The binder covers a surface of the CRISPR-associated endoribonuclease Cas2 from Leptospira that combines helices, a strand and both ends of the chain. Acidic side chains lie there among aromatic and aliphatic ones, offering both charge pairing and nonpolar contact. Every structure and every judgement of binding here is computed, and none has been tested by experiment.

Target sequence: MKNFIEILVCYDIESNRIRKKVSDMLKDFGLVSIQKSVYWGWVIPAEKKAILHNIHNKYDLQISDRVLVMDVNLASNAKSILIGYSDIELKRFEDDVQLVI

Starting binder, 87 residues: MSKKDLKRLEKAFKKLEKVAKKFKRKALREEQEKALEALRKLNKGGKMSDSQAQNFAILAEGAEDANPKEFKQLVKRLKNLVARILQ

Computed backbone of the complex, before any changes:
Amino acid sequence: MKNFIEILVCYDIESNRIRKKVSDMLKDFGLVSIQKSVYWGWVIPAEKKAILHNIHNKYDLQISDRVLVMDVNLASNAKSILIGYSDIELKRFEDDVQLVI
Amino acid sequence: MSKKDLKRLEKAFKKLEKVAKKFKRKALREEQEKALEALRKLNKGGKMSDSQAQNFAILAEGAEDANPKEFKQLVKRLKNLVARILQ
């Protein structure tokens, strides 16, 4: 097993059924919801590849649907860049950083 | 859950057990046995989704060449996956 990658997944999906399927898949890969339609967490490269493959191939996304997947450095600076998050919520980012270290 | 997915899951567990033995740690062996028992219960009930099975297989295959630090992280991820499945 190799380096963990911190990723952020954001989506705008019109169908409630497809949206639930996507969110359940993201949770199954260990990502957590940090705000509406935004998932975050640490994955190994094979997991990121599987997430991307599933989004490209397993759901009948409509032409208006959008999904963004990006590598981020959010957890190390969460206190300074996240606004409206409680101390309890911010601690979640600290715990997941320790998984990598 | 298909017969192919069950066979892949079973193979992944055998690999995880082999890697745990290389590290010769009683605590890791105990965590492996807990994860395996939980998955056997889920497999019996057919309650694992395709993406859950996919993720488990990826993590178990990753454990095959993991060092001890990486292996602890993989076991924690596997336990979190099991907790997610049981909810």

At the outset, the binder's second helix lies against target M25, D28, F29 and I44 to E47. Its third helix runs from the target's termini to K27 and D28. In each round, a script makes substitutions in the parent, the best binder so far.

The first round combines R77→E and R84→E. Of the two designs, the parent is predicted to be the better binder. Both arginines belong to the third helix, where R77 forms a salt bridge with target E47, touches F4 and hydrogen-bonds to the W42 backbone, while R84 pairs with target D28. The variant cannot be placed reliably on the target. Glutamates facing these acids would plausibly repel them, although the two substitutions cannot be weighed separately.

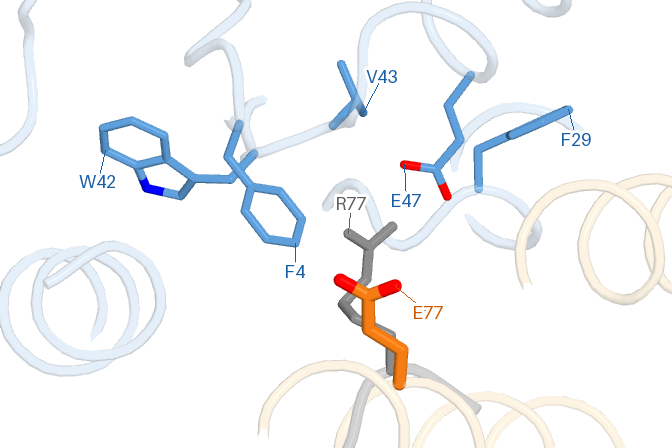
R77→E, with the variant laid onto the parent's pose near target F4, F29, W42, V43 and E47; the old side chain is gray, the new one orange and the target's residues blue. In every panel, a dashed line is a polar contact in that particular model; the discussion ignores those that don't recur across predictions.

The next round introduces S2→G and E70→Q. Next to the parent, this variant is predicted to bind far better, and it becomes the new parent. Binder position 2 has no lasting contact in either form. In the third helix, E70 only rests against target M1, whereas Q70 keeps that contact and hydrogen-bonds to the M1 backbone and to N3. An amide can donate hydrogen bonds as well as accept them, which may suit the target's N-terminus better than a carboxylate, though the glycine could also contribute.

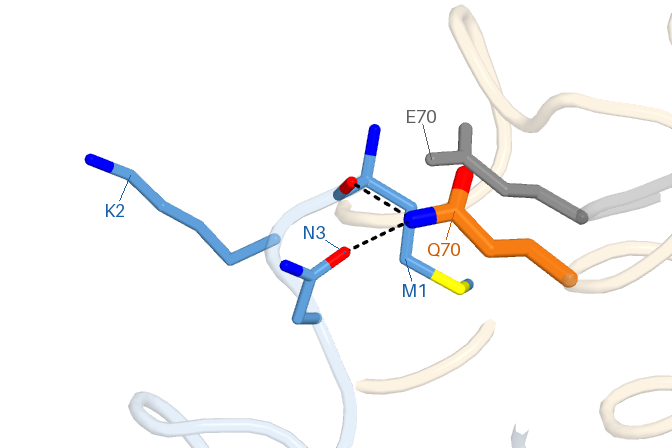
E70→Q beside target M1, K2 and N3.

With A63→S and R84→K, predicted affinity comes out far behind the parent's. A63, in the second helix, only grazes target M1, while R84 now bridges target D24 and D28, close to the like-charged K27. No dependable pose emerges for the variant. Lysine retains the positive charge, so charge at position 84 is apparently not enough to preserve the complex, but the serine may equally be responsible.

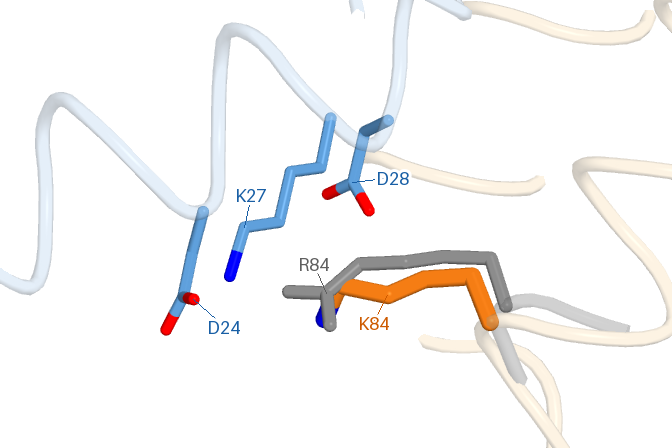
R84→K among target D24, K27 and D28.

Together, L28→T, A53→E and N55→V boost predicted affinity, and all are carried forward. Binder positions 28 and 53 stay clear of the target. In the second helix, N55 touches target D28 and F29 and hydrogen-bonds to E47, whereas V55 touches F29 alone. Binder R77 also gains contact with target F29 and G30, and binder N80 bonds to the K27 backbone. A nonpolar neighbour for the F29 ring may be worth more than the lost hydrogen bond, but valine is not tested alone.

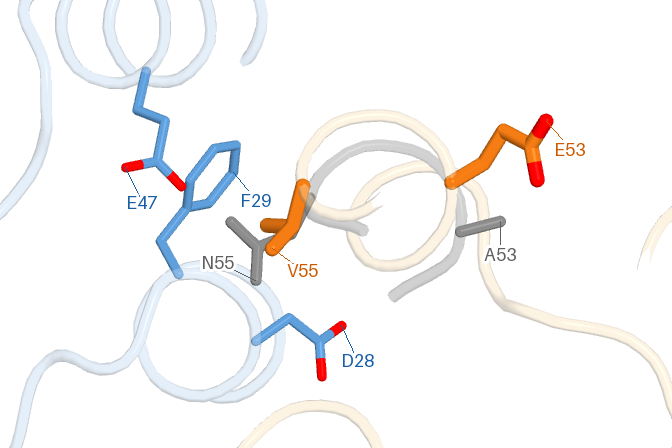
N55→V and A53→E, with target D28, F29 and E47.

The following round pairs F23→K with F56→Y, and the parent is by far the better predicted binder. Neither position, in the first and second helices respectively, contacts the target steadily before or after. Yet the pose shifts: binder S49 and S51 lose their hydrogen bonds to target D28, while binder D50 gains one to H53. Replacing phenylalanines might disturb the binder's own packing, a possibility the contacts cannot settle.

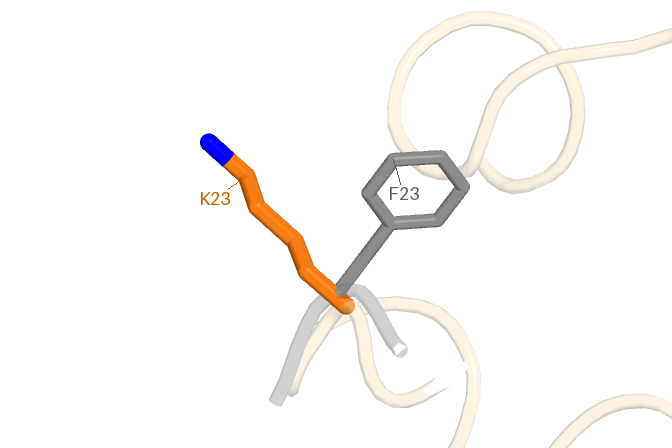
F23→K, with the parent laid onto the new pose and no target residue near enough to draw.

A variant carrying R25→I and R84→H is expected to bind much worse than the parent. Binder position 25, in the first helix, is off the interface. H84, shorter than arginine and mostly uncharged, still touches target K27 and hydrogen-bonds to D28, but the salt bridges to D24 and D28 disappear. So do the links from binder Q70 to target N3 and from binder K76 to target D96. The loosening thus extends along the third helix, and either substitution could underlie it.

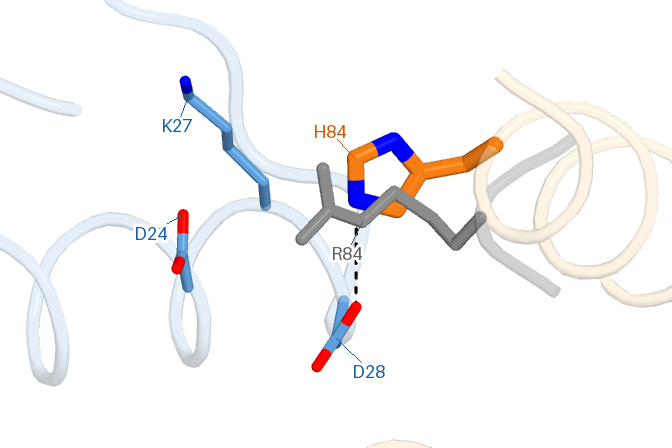
R84→H with target D24, K27 and D28.

For A66→R with N80→K, computed affinity falls well short of the parent's. Loop position 66 of the binder merely brushes target M1 with either side chain. In the third helix, N80 hydrogen-bonds to the backbone of target K27, whereas K80 only skims G30. Binder R77 also leaves target F29 and G30, and Q70 loses its bond to the M1 backbone. A short amide may fit this stretch of backbone better than a long, flexible amine.

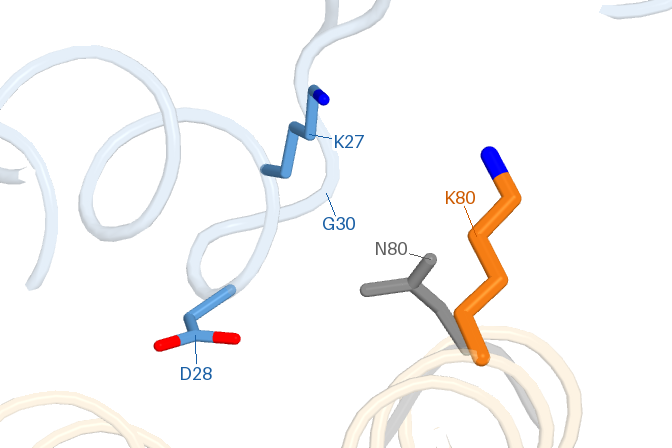
N80→K near target K27, D28 and G30.

The substitutions Q32→I and Q73→R raise predicted affinity and pass into the parent. Binder position 32 makes no steady contact. Q73, in the third helix, touches only target F4, while R73 spreads over F4, W42 and L99 and hydrogen-bonds to the D96 backbone. Arginine can lay its aliphatic stem and flat guanidinium group against aromatic rings while still donating hydrogen bonds, which makes it the likelier source of the gain. Binder L59 and A66 also come to touch target E47 and M1, respectively.

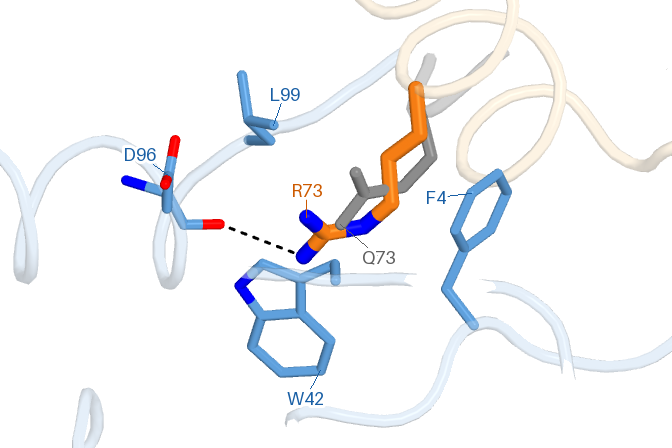
Q73→R with target F4, W42, D96 and L99.

F23→K then returns alongside G62→A, and the prediction favors the parent over this variant. Binder position 23 again has no target partner. In the second helix, alanine turns the faint contact of G62 with target M1 into a firm one, but binder V55, L59 and A66 lose contact with target D28, E47 and M1, respectively. Even a methyl group may hold the helix slightly away from the surface.

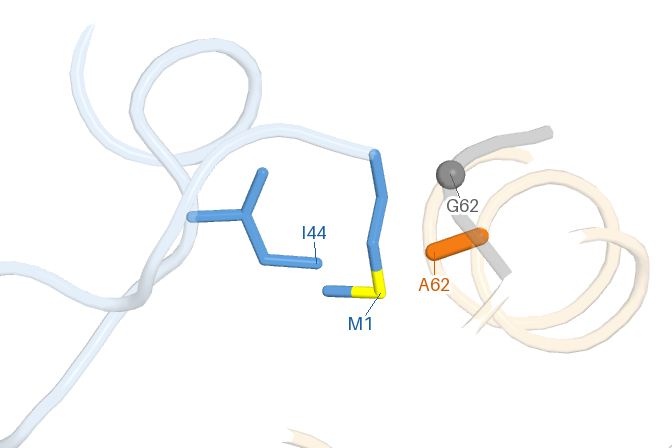
G62→A beside target M1 and I44.

Compared with the parent, the variant with E64→I and K76→R is predicted to bind worse. The backbone hydrogen bond between E64, in the second helix, and target M1 is absent with isoleucine. In the third helix, R76 preserves the lysine's salt bridge to target D96 and adds contact with L99. Binder D65 and L74 also gain contact with M1, while L59 leaves target E47. With gains and losses so mixed, the contacts do not clearly explain the decline.

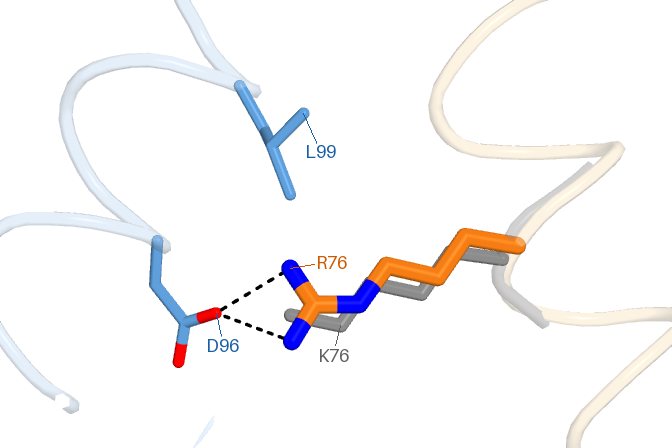
K76→R with target D96 and L99.

With P68→R and R84→M, predicted affinity comes out about even, and the parent is retained. Position 68, in the binder's third helix, does not engage the target. M84 gives up the salt bridges to target D24 and D28 but stays against K27. Those bridges are therefore dispensable in this setting. Methionine may compensate by keeping a long, flexible chain beside the lysine without bringing a like charge, unless R68 helps indirectly.

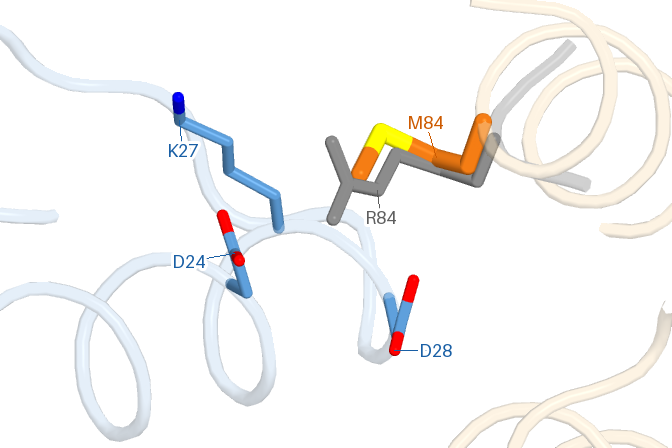
R84→M among target D24, K27 and D28.

The combination of Q52→N, G62→V and R73→F compromises predicted affinity. In the second helix, N52 keeps the hydrogen bond to target D28 but not the glutamine's packing, and V62 presses against target M1 and I44. F73 covers target F4, W42, L99 and V100, yet cannot bond to the D96 backbone. Binder V55 and L59 lose the same contacts as with A62, which supports, without proving, the idea that position 62 has little room.

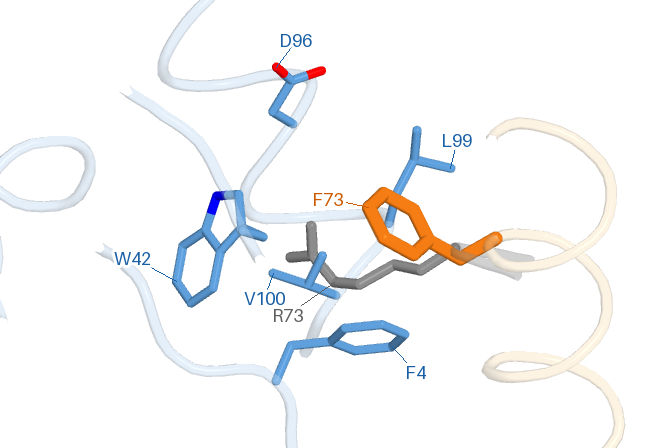
R73→F with target F4, W42, D96, L99 and V100.

When S49→R is combined with A63→K, the parent is predicted to be much the better binder. S49, in a binder loop, lies at the fringe of target D28, and A63 at the fringe of target M1. The variant has no reliable pose, so no new contacts can be read. Long side chains may be hard to accommodate at these sites, even where arginine would seem to complement a nearby acid.

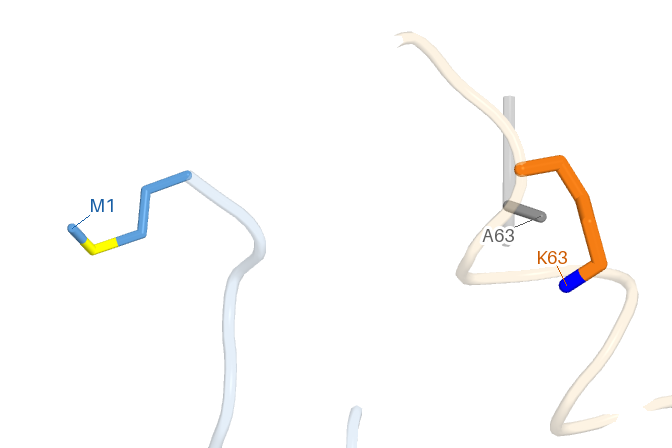
A63→K beside target M1.

F23→K appears again, now with K44→E. This variant is predicted to bind better than the parent and replaces it. Both positions lie in the binder's first helix without steady target contacts. Binder D65 gains a backbone hydrogen bond with target M1 and binder Q54 leaves target F29, changes that do little to explain the gain. Since K23 is compatible with improvement, its earlier setbacks may owe more to the accompanying Y56 and A62.

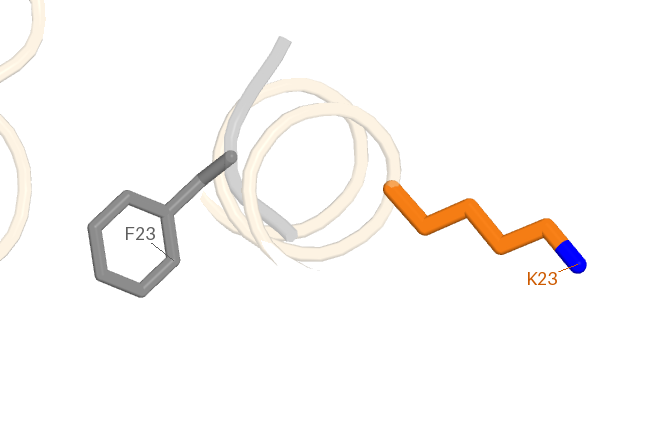
F23→K, with the parent laid onto the new pose; no target residue is close enough to appear.

For Q70→V with R84→Y, predicted affinity lags far behind the parent's. Valine cannot reproduce the hydrogen bonds of Q70 to target N3 and the M1 and K2 backbones, and binder D65 and A66 also lose their hold on M1. Y84 retains only the contact with target K27. Because methionine does the same at little apparent cost, the loosened target N-terminus is the more persuasive explanation, although the bulky ring may add to the loss.

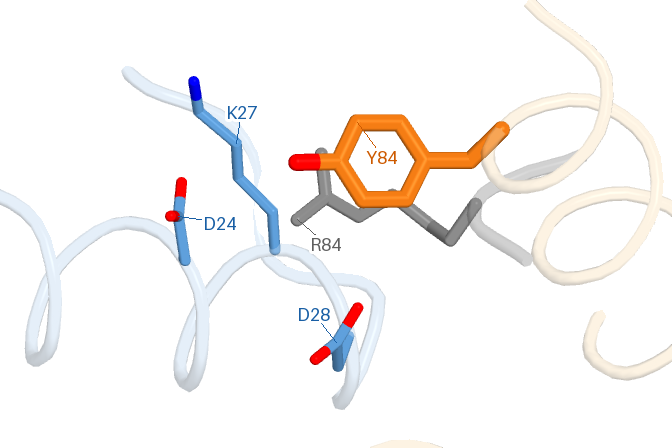
R84→Y with target D24, K27 and D28.

A further round joins A63→V, K76→R and R84→M, which together lower predicted affinity. V63 loses the alanine's slight contact with target M1. R76 again bridges target D96 and touches L99, and M84 lies against target K27 and D28 without salt bridges. Binder R77 also loses its bond to the target W42 backbone. Given the earlier tolerance of M84, suspicion falls on positions 63 and 76, though neither is isolated.

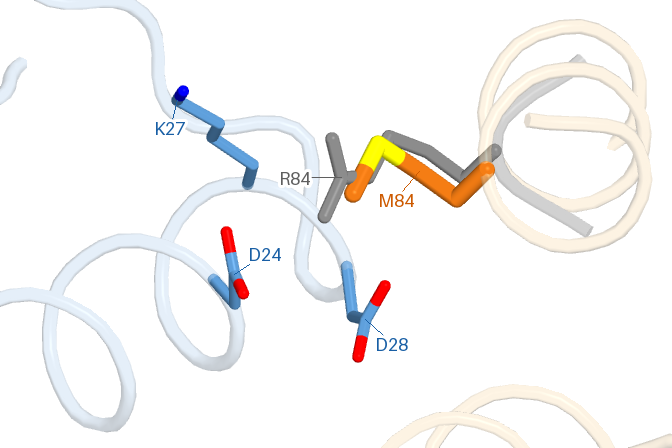
R84→M near target D24, K27 and D28.

The best design overall carries S2→G, F23→K, L28→T, Q32→I, K44→E, A53→E, N55→V, E70→Q and Q73→R. It is predicted to bind far better than the starting design, and its interface is modelled with confidence.

Final binder: MGKKDLKRLEKAFKKLEKVAKKKKRKATREEIEKALEALRKLNEGGKMSDSQEQVFAILAEGAEDANPKQFKRLVKRLKNLVARILQ

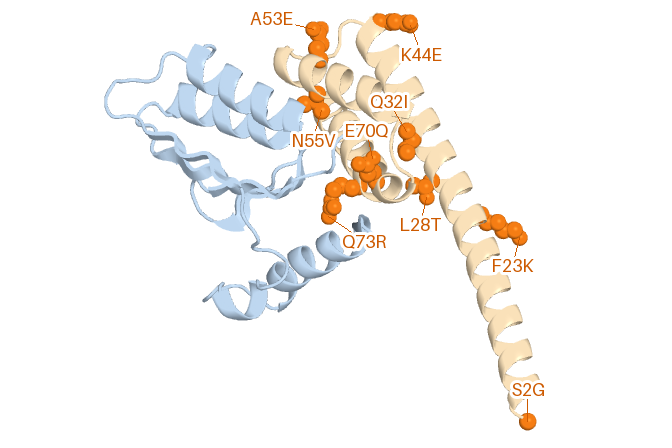
The whole final complex, with the target pale blue, the binder pale orange and side chains that differ from the start as orange spheres.

The predictions favor a binder whose third helix combines hydrogen bonding with close packing. They point to a neutral amide at position 70 for the target's N-terminus, arginine at 73 over target F4, W42 and L99, and arginine at 77 for target F29, W42 and E47. Binder K76 pairs with target D96, and N80 holds the target K27 backbone. Arginine at 84 suits target D24 and D28, although methionine can be tolerated. In the second helix, the favored arrangement has polar S51 and Q52 at target D28, nonpolar V55 against F29, and I58 and L59 near E47.

The same predictions argue against acids at binder positions 77 and 84, removal of the amide at 70 or 80, and larger side chains at 62 and 63. Because every round changes more than one residue, these preferences remain inferences from combinations of substitutions.